The target was a bacterial MobA/MobL family protein, or possibly one domain of it.

Target sequence: MAIYHLNASVISRSAGRSVTAAAAYRAAEKIYDERTGQTFDYTRKSGVDATIILAPAHVPDWVNSRALLWNEVEKVEKRKDSQLAREIDLAIPVELNNFQKQKLVSEFVNEQFVELGMVADVAFHH

Starting nanobody (VHH), numbered sequentially like the target: QVQLVESGGGLVQAGGSLRLSCAASGSNVRIIPAGWYRQAPGKQRELVAAILIGGGIEYADSVKGRFTLSRDNAKNTVYLQMNSLKPEDTAVYYCNVFSRRDYWGQGTQVTVSS

Backbone model:
Amino acid sequence: MAIYHLNASVISRSAGRSVTAAAAYRAAEKIYDERTGQTFDYTRKSGVDATIILAPAHVPDWVNSRALLWNEVEKVEKRKDSQLAREIDLAIPVELNNFQKQKLVSEFVNEQFVELGMVADVAFHH
Amino acid sequence: QVQLVESGGGLVQAGGSLRLSCAASGSNVRIIPAGWYRQAPGKQRELVAAILIGGGIEYADSVKGRFTLSRDNAKNTVYLQMNSLKPEDTAVYYCNVFSRRDYWGQGTQVTVSS
Repeated sequence: MAIYHLNASVISRSAGRSVTAAAAYRAAEKIYDERTGQTFDYTRKSGVDATIILAPAHVPDWVNSRALLWNEVEKVEKRKDSQLAREIDLAIPVELNNFQKQKLVSEFVNEQFVELGMVADVAFHH
Repeated sequence: QVQLVESGGGLVQAGGSLRLSCAASGSNVRIIPAGWYRQAPGKQRELVAAILIGGGIEYADSVKGRFTLSRDNAKNTVYLQMNSLKPEDTAVYYCNVFSRRDYWGQGTQVTVSS
């Protein structure tokens, strides 16, 4: 595996963060946050080549919707100090072509998160 | 588990055309990212064309303008249309689909006669 750099952090309400805002920003999308009534609109952000949600087999259809997925996460977690999600950044060697990069990242995410029962919202940036 | 069925190879004269198909079946199949590799005798396998997550398509420089990659999501099938074929295109062509892991076709022979 040719991943040179990995940075991980926790998204929590006590730190003033929201998973709907983070998801909207990383994907350069517009997401309405049902819990707060706020809309996070990053549709004018550049640099996002592609996005994909990777999930265990046979998950409900709503898991594959970014807005539905992260609004459900925000909704079911009641505690202010709860860790809502982990945010992970990967640095990939520049010598890989885009096909190789996407296979490498997808394999890593499947092995490290999805096979353990987690859902991962992946954004590819340049 | 994912099963790949490749078809469309064969013998063709230089300047001719062939269309390769790679149909994927199985549970929760994804055909993205996916692509075609080729390997001529005595040479290393090389990427010919790929469809990326996000829908972008990339080609090897040697085939740009002659080969077109496409997909049919309803059929989970990736196609490689090969036009203006040259003897240098002679190789075994392999479909490669990443659906949770790499899957490779058995390969289909393309032979371009001069």

All structures were predicted and all effects on binding were computed from them, not measured.

## Mutant 1: G35I

Making G35I was predicted to worsen recognition of the target. The CDR1 glycine had only grazed target F99, whereas isoleucine rested against it. However, binder Y37 lost contact with F99, binder E58 no longer lay against target N98, and binder N96 lost its hydrogen bond to target K103. Binder D102 also approached the like-charged target E107. The added bulk probably disturbed more than it contributed, and the starting design remained the incumbent.

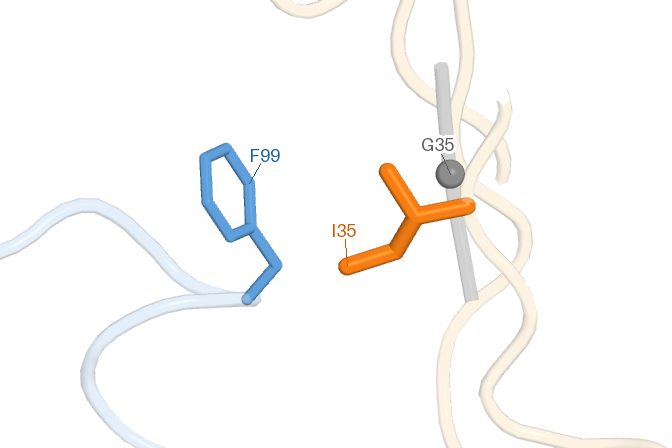
G35I beside target F99, with the old side chain in gray, the new one in orange and target residues in blue. Only one of the repeated predictions is pictured each time, with dashes for its possible hydrogen bonds; the discussion ignores those that don't recur across predictions.

## Mutant 2: R30M and A34M

The R30M/A34M mutant was dropped as a weaker predicted binder. In CDR1, R30 had lain against target I52 and hydrogen-bonded to the backbone of target I53, while A34 had brushed target F99. Neither methionine held a steady contact. Binder R100 reached target P56, but binder N96 lost its bond to target K103 and binder D102 neared target E107. Methionine cannot donate arginine's side-chain hydrogen bonds, a plausible cost, although the two mutations were not separated.

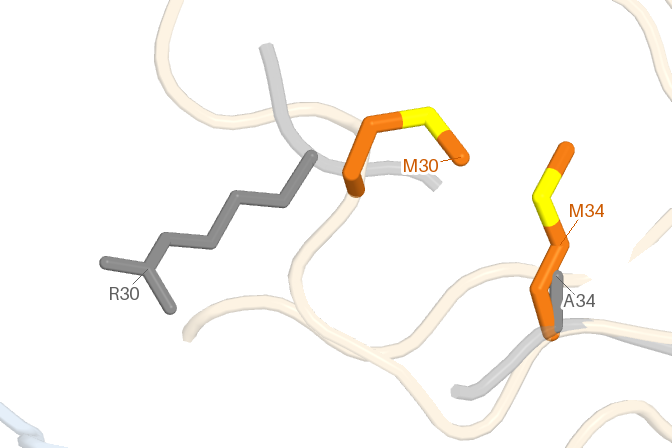
R30M and A34M, with the old binder laid onto the new pose and no target residue close enough to be drawn.

## Mutant 3: I53M and F98W

The I53M/F98W mutant was predicted to underperform the incumbent by a wide margin. Binder I53, in CDR2, had nestled among target A50, I52, Q102 and F124, with its backbone hydrogen-bonded to Q102. Binder F98, in CDR3, had covered target K103, S106 and E107 on a helix. The mutant could not be placed reliably on the target, so its contacts were unknown. Either the flexible methionine or the larger tryptophan could have spoiled the fit.

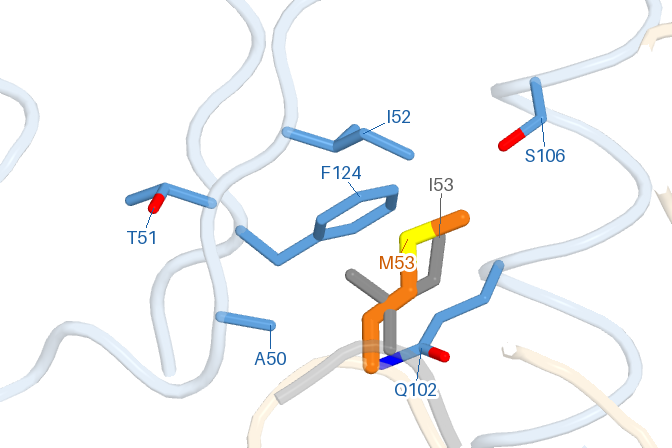
I53M with target A50, I52, Q102 and F124.

## Mutant 4: P33L and L52Y

Together, P33L and L52Y seemed not to matter for predicted binding. In CDR1, P33 had touched only target F99, and leucine extended this to Q102 and K103. In CDR2, tyrosine kept the contacts of L52 with target N98 and F99 but lost Q102. Binder I32 gained target I52, while framework Y37 and L47 left target F99 and binder E58 lost its hydrogen bond to target N98. Gains and losses may have cancelled, and the pair was not retained.

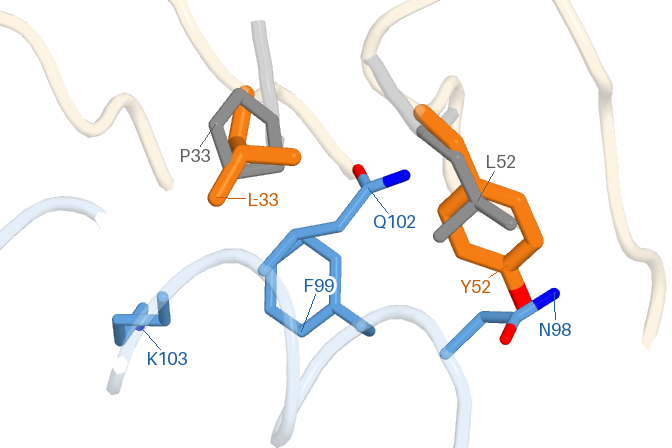
L52Y and P33L with target N98, F99, Q102 and K103.

## Mutant 5: I53M and F98H

With I53M and F98H, predicted binding came out far weaker than for the incumbent. Again no trustworthy complex emerged to show what replaced the contacts of binder I53 around target F124, or of binder F98 along the helix. Histidine is smaller and more polar than tryptophan, yet both mutants fared alike. That cast suspicion on the shared I53M, although position 98 might have tolerated neither replacement.

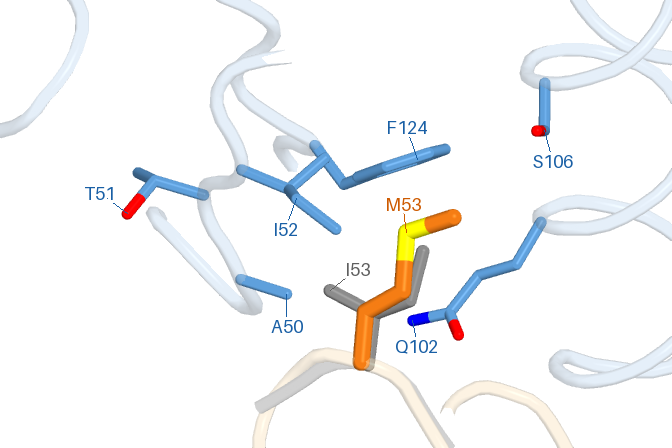
I53M with target A50, T51, I52, Q102, S106 and F124.

## Mutant 6: G54L

Introducing G54L was expected to impair recognition severely. This CDR2 glycine, next to binder I53, had made only glancing contact with target D49 and A50. With leucine, the binding arrangement became too uncertain to interpret. Glycine needs little room and permits backbone turns that other residues disfavor, so leucine may have crowded the target or distorted the loop.

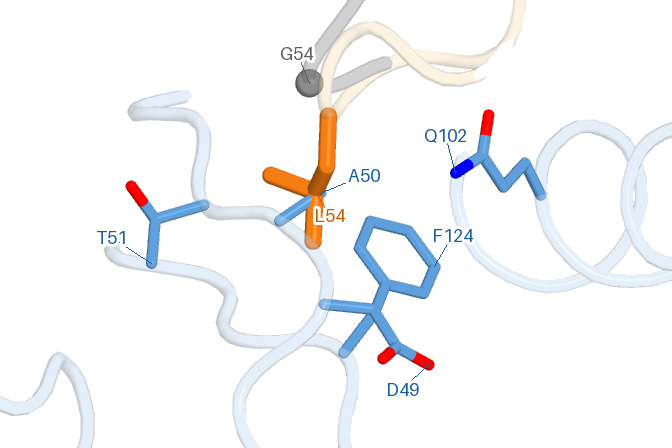
G54L laid onto the earlier design's pose, near target D49, A50, T51, Q102 and F124.

## Mutant 7: R100M

The R100M mutant brought neither gain nor loss in predicted binding and was set aside. In CDR3, R100 had hydrogen-bonded to the backbone of target A55 and, through its own backbone, to target N110. Methionine lost the bond to A55 but kept the one to N110, which needs no particular side chain. The arginine's charge and its reach to A55 therefore appeared dispensable.

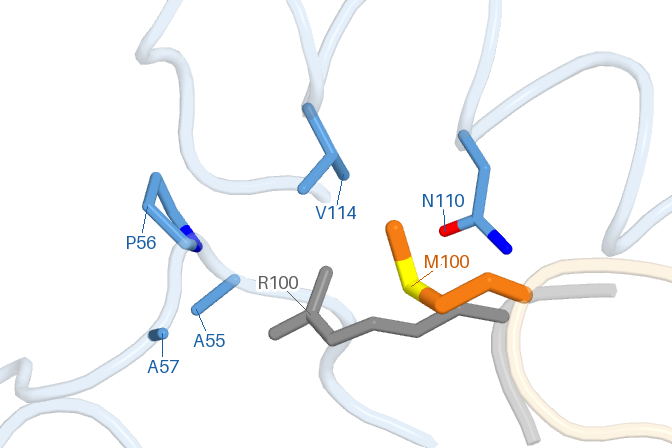
R100M with target A55, P56, A57 and N110.

## Mutant 8: R30F

Computed binding of the R30F mutant fell short of the incumbent's. Phenylalanine formed no lasting contact, giving up both the arginine's packing with target I52 and its hydrogen bond to the backbone of target I53. This single mutation echoed the result with methionine at the same position. The edge of this target strand apparently suited a long hydrogen-bond donor better than a hydrophobic side chain.

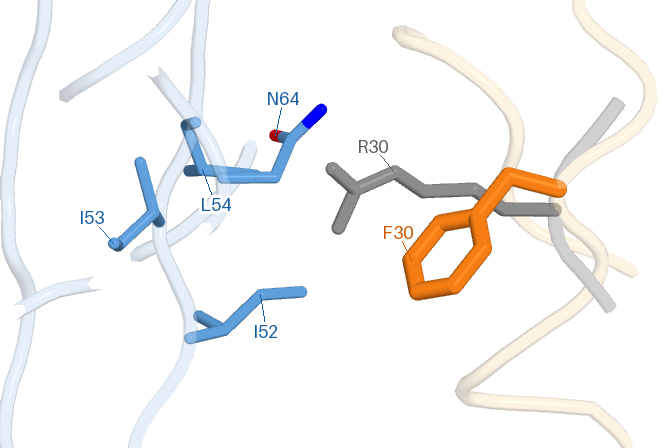
R30F with target I52, I53, L54 and N64.

## Mutant 9: I32T and F98Y

I32T with F98Y appeared to help binding in the prediction, and this mutant became the incumbent. Neither residue at CDR1 position 32 touched the target consistently. Binder Y98 stayed against target S106 and E107, lost K103, and added hydrogen bonds to the E107 backbone and to target N110. Binder R100 meanwhile lost its backbone bond to N110. Tyrosine adds a hydroxyl to the same ring, which offered a reasonable explanation on this polar helix, but neither mutation was tested alone.

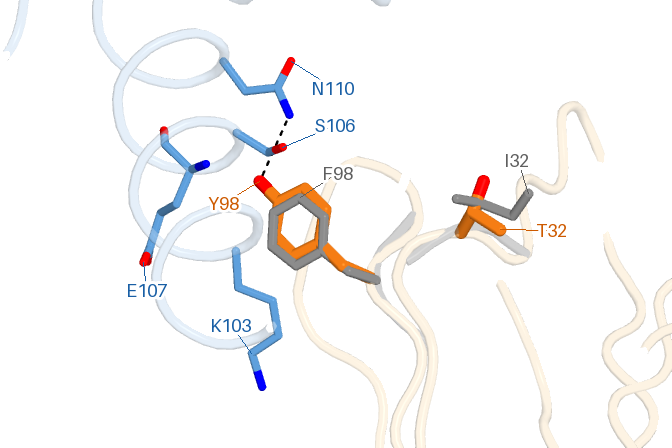
F98Y and I32T with target K103, S106, E107 and N110.

## Mutant 10: D102T

With D102T, modelled binding came out much weaker than for the new incumbent. The CDR3 aspartate had formed a salt bridge with target K103, and the neutral threonine hydrogen-bonded to target E107 instead. Binder Y98 also lost its bonds to the E107 backbone and N110, although binder R100 regained its backbone bond to N110. The charge pair probably both attracted the target and helped hold CDR3 in place. The aspartate was kept.

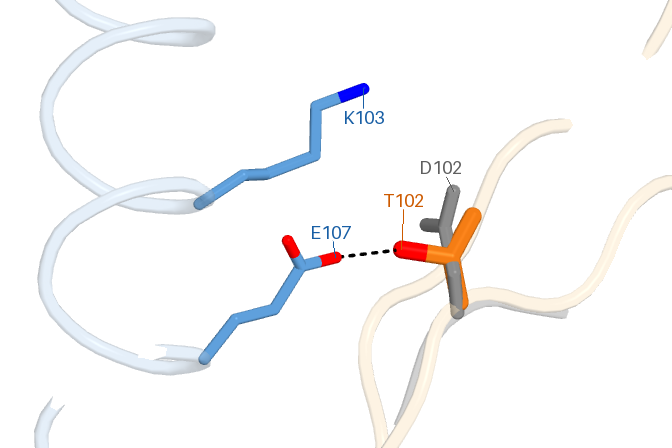
D102T with target K103 and E107.

## Mutant 11: P33L

Applying P33L alone was predicted to improve recognition, and the mutation was carried forward alongside I32T and F98Y. Leucine spanned target F99, Q102 and K103, where proline had met only F99. New contacts also joined binder N28 to target A57, binder T32 to target I52, and binder D102 to target K103. Binder L52 lost target Q102, and binder R100 lost its bond to the backbone of target A55.

Leucine probably filled the space along the helix more fully. Its neutral showing in mutant 4 might have reflected a cost of L52Y, although the background also differed at positions 32 and 98.

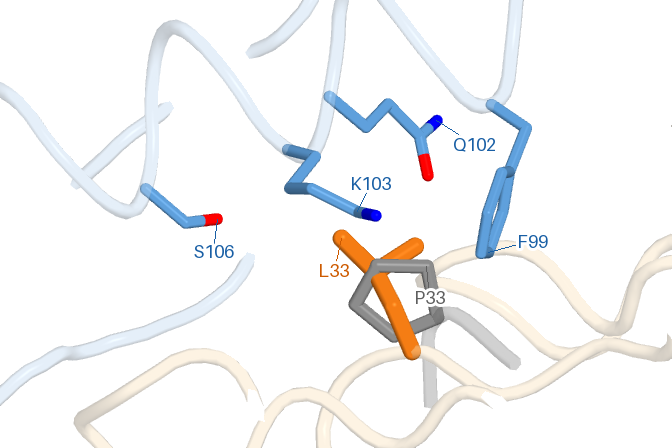
P33L with target F99, Q102, K103 and S106.

## Mutant 12: I53F

The I53F mutant was rejected, with far poorer predicted binding. Phenylalanine retained the contacts with target I52, Q102 and F124 and the backbone hydrogen bond to Q102, but lost target A50. Binder L52 regained target Q102. These modest changes did not explain so large a decline. One possibility was that a rigid, flat ring fitted this hydrophobic site less well than the compact, branched isoleucine.

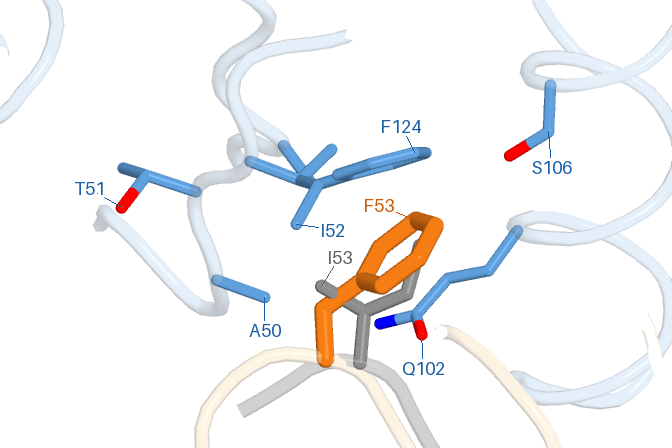
I53F with target A50, I52, Q102 and F124.

## Mutant 13: L52A

The L52A mutant trailed the incumbent in computed binding. Leucine had covered target N98 and F99, whereas alanine reached only F99. Framework Y37 and L47 lost contact with F99, and binder E58 lost its hydrogen bond to N98. New contacts of binder E58 with target N97 and binder Y98 with target K103 did not compensate. The tyrosine mutant had suffered the same framework and E58 losses without a net decline, so side-chain bulk against N98 may have mattered, although P33L complicated that comparison.

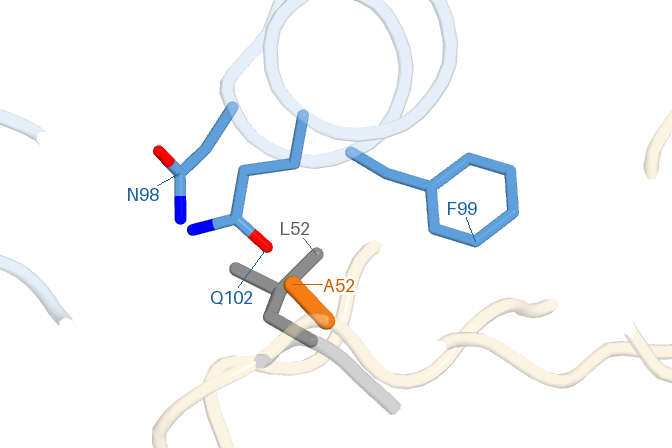
L52A with target N98, F99 and Q102.

## Mutant 14: L33W and Y98T

L33W with Y98T appeared to hurt predicted binding badly. In the incumbent, binder L33 lay across target F99, Q102 and K103. Binder Y98 rested on target S106 and E107 and hydrogen-bonded to their backbones and to N110. The mutant yielded no dependable docking arrangement. Tryptophan may have been too large for the leucine's space, and threonine too short to replace the tyrosine, but their effects could not be separated.

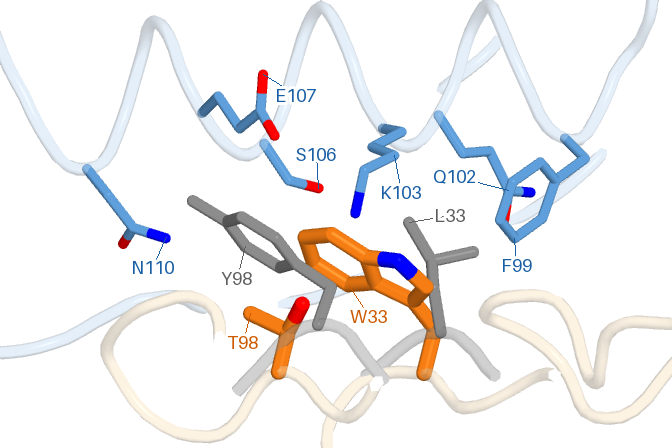
L33W and Y98T with target F99, Q102, K103, S106, E107 and N110.

## Mutant 15: R101K

With R101K, predicted binding came out about equal to the incumbent's. This CDR3 arginine had only skimmed target E115, and lysine did the same while preserving the positive charge. The shape of the basic group seemed unimportant at this peripheral position, and the mutation was not adopted.

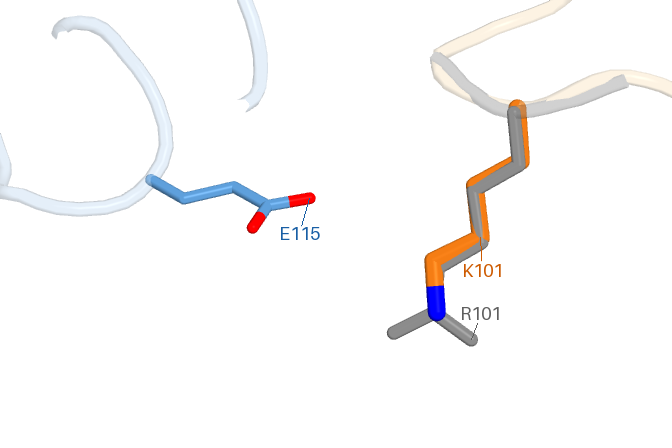
R101K near target E115.

## Mutant 16: R101A

Making R101A was expected to leave recognition essentially unaltered. Alanine gave up the marginal contact with target E115, and binder Y98 lost its hydrogen bond to the backbone of target E107. Together with the lysine result, this suggested that position 101 needed neither length nor charge. The incumbent stayed as it was.

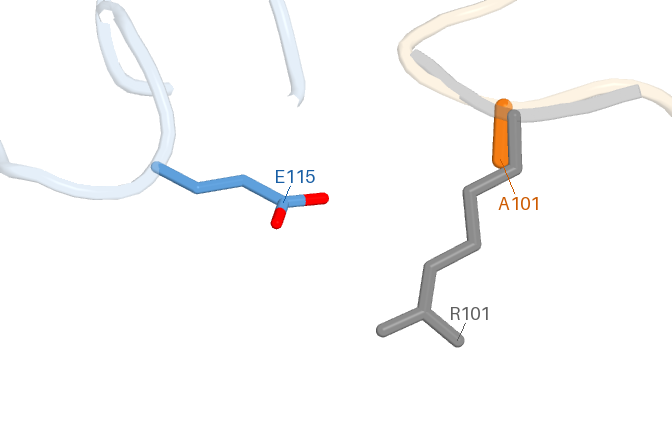
R101A near target E115.

## Mutant 17: G35V and E58Y

The G35V/E58Y mutant offered no net gain or loss in modelled binding and was not carried forward. Valine made fuller contact with target F99 than glycine had, while binder Y37 lost that contact, as with G35I. In CDR2, tyrosine lay against target N97, replacing the glutamate's packing and hydrogen bond with target N98.

Binder R30 lost its bond to the backbone of target I53 but contacted and hydrogen-bonded to target N64. Binder Y98 gained target K103, and binder N28 lost target A57. The interface seemed to have traded contacts for others of similar value.

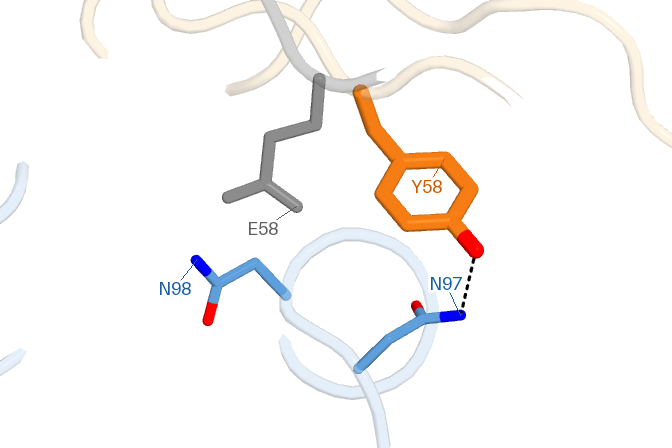
E58Y with target N97 and N98.

## Mutant 18: I53T and N96M

The I53T/N96M mutant was predicted to underperform the incumbent. Threonine kept target A50 and I52 and the backbone bond to Q102, and added a hydrogen bond to Q102, but lost its packing with Q102 and F124. In CDR3, methionine exchanged the hydrogen bond between binder N96 and target K103 for faint contacts with target F99 and K103.

Binder R30, Y98 and R100 gained contacts with target N64, K103 and N110, respectively, while binder N28, Y37 and D102 lost packing with target A57, F99 and K103. Either the smaller, polar residue at 53 or the missing bond at 96 could have caused the decline.

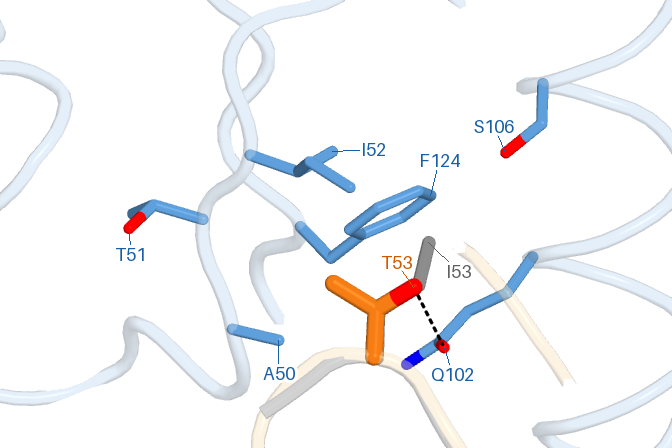
I53T with target A50, I52, Q102 and F124.

## The final design

The best design was mutant 11, which carried I32T, P33L and F98Y. Its interface was modelled with confidence, and its predicted binding was far better than that of the starting nanobody.

Final sequence: QVQLVESGGGLVQAGGSLRLSCAASGSNVRITLAGWYRQAPGKQRELVAAILIGGGIEYADSVKGRFTLSRDNAKNTVYLQMNSLKPEDTAVYYCNVYSRRDYWGQGTQVTVSS

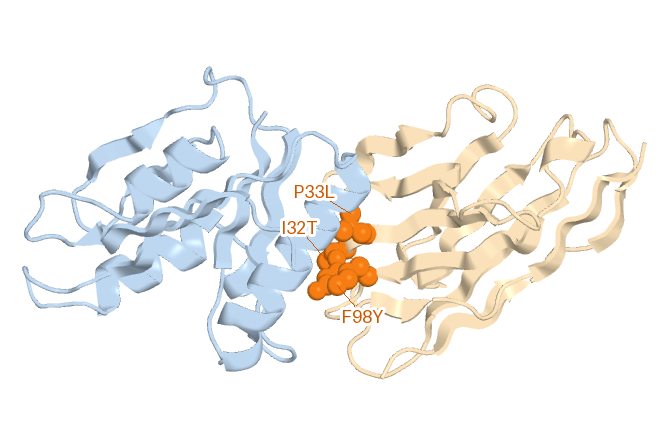
The final complex, with the target in pale blue, the binder in pale orange and the side chains that differ from the start as orange spheres.

## What the predictions favored

The predictions favored hydrophobic side chains of moderate size against the target's helix and neighboring strands. Binder L33, Y37, L47, A50 and L52 surrounded target F99, with leucine at 33 also reaching Q102 and K103. Binder I53 occupied the site formed by target A50, I52, Q102 and F124, and every mutant that replaced it fared worse.

The polar surface favored matching partners. Target K103 was met by an acidic residue at binder position 102 and a hydrogen-bonding asparagine at 96. Tyrosine at 98, introduced together with I32T, supplied a ring and a hydroxyl for target S106, E107 and N110. Arginine at 30 offered a long hydrogen-bond donor to the backbone of target I53. The side chains at binder positions 100 and 101 appeared to matter little.

The predictions argued against phenylalanine at binder position 53, hydrophobic replacements at 30, shortening L52 to alanine and removing the charge at 102. They also disfavored bulky residues in place of glycine, namely isoleucine at 35 and especially leucine at 54.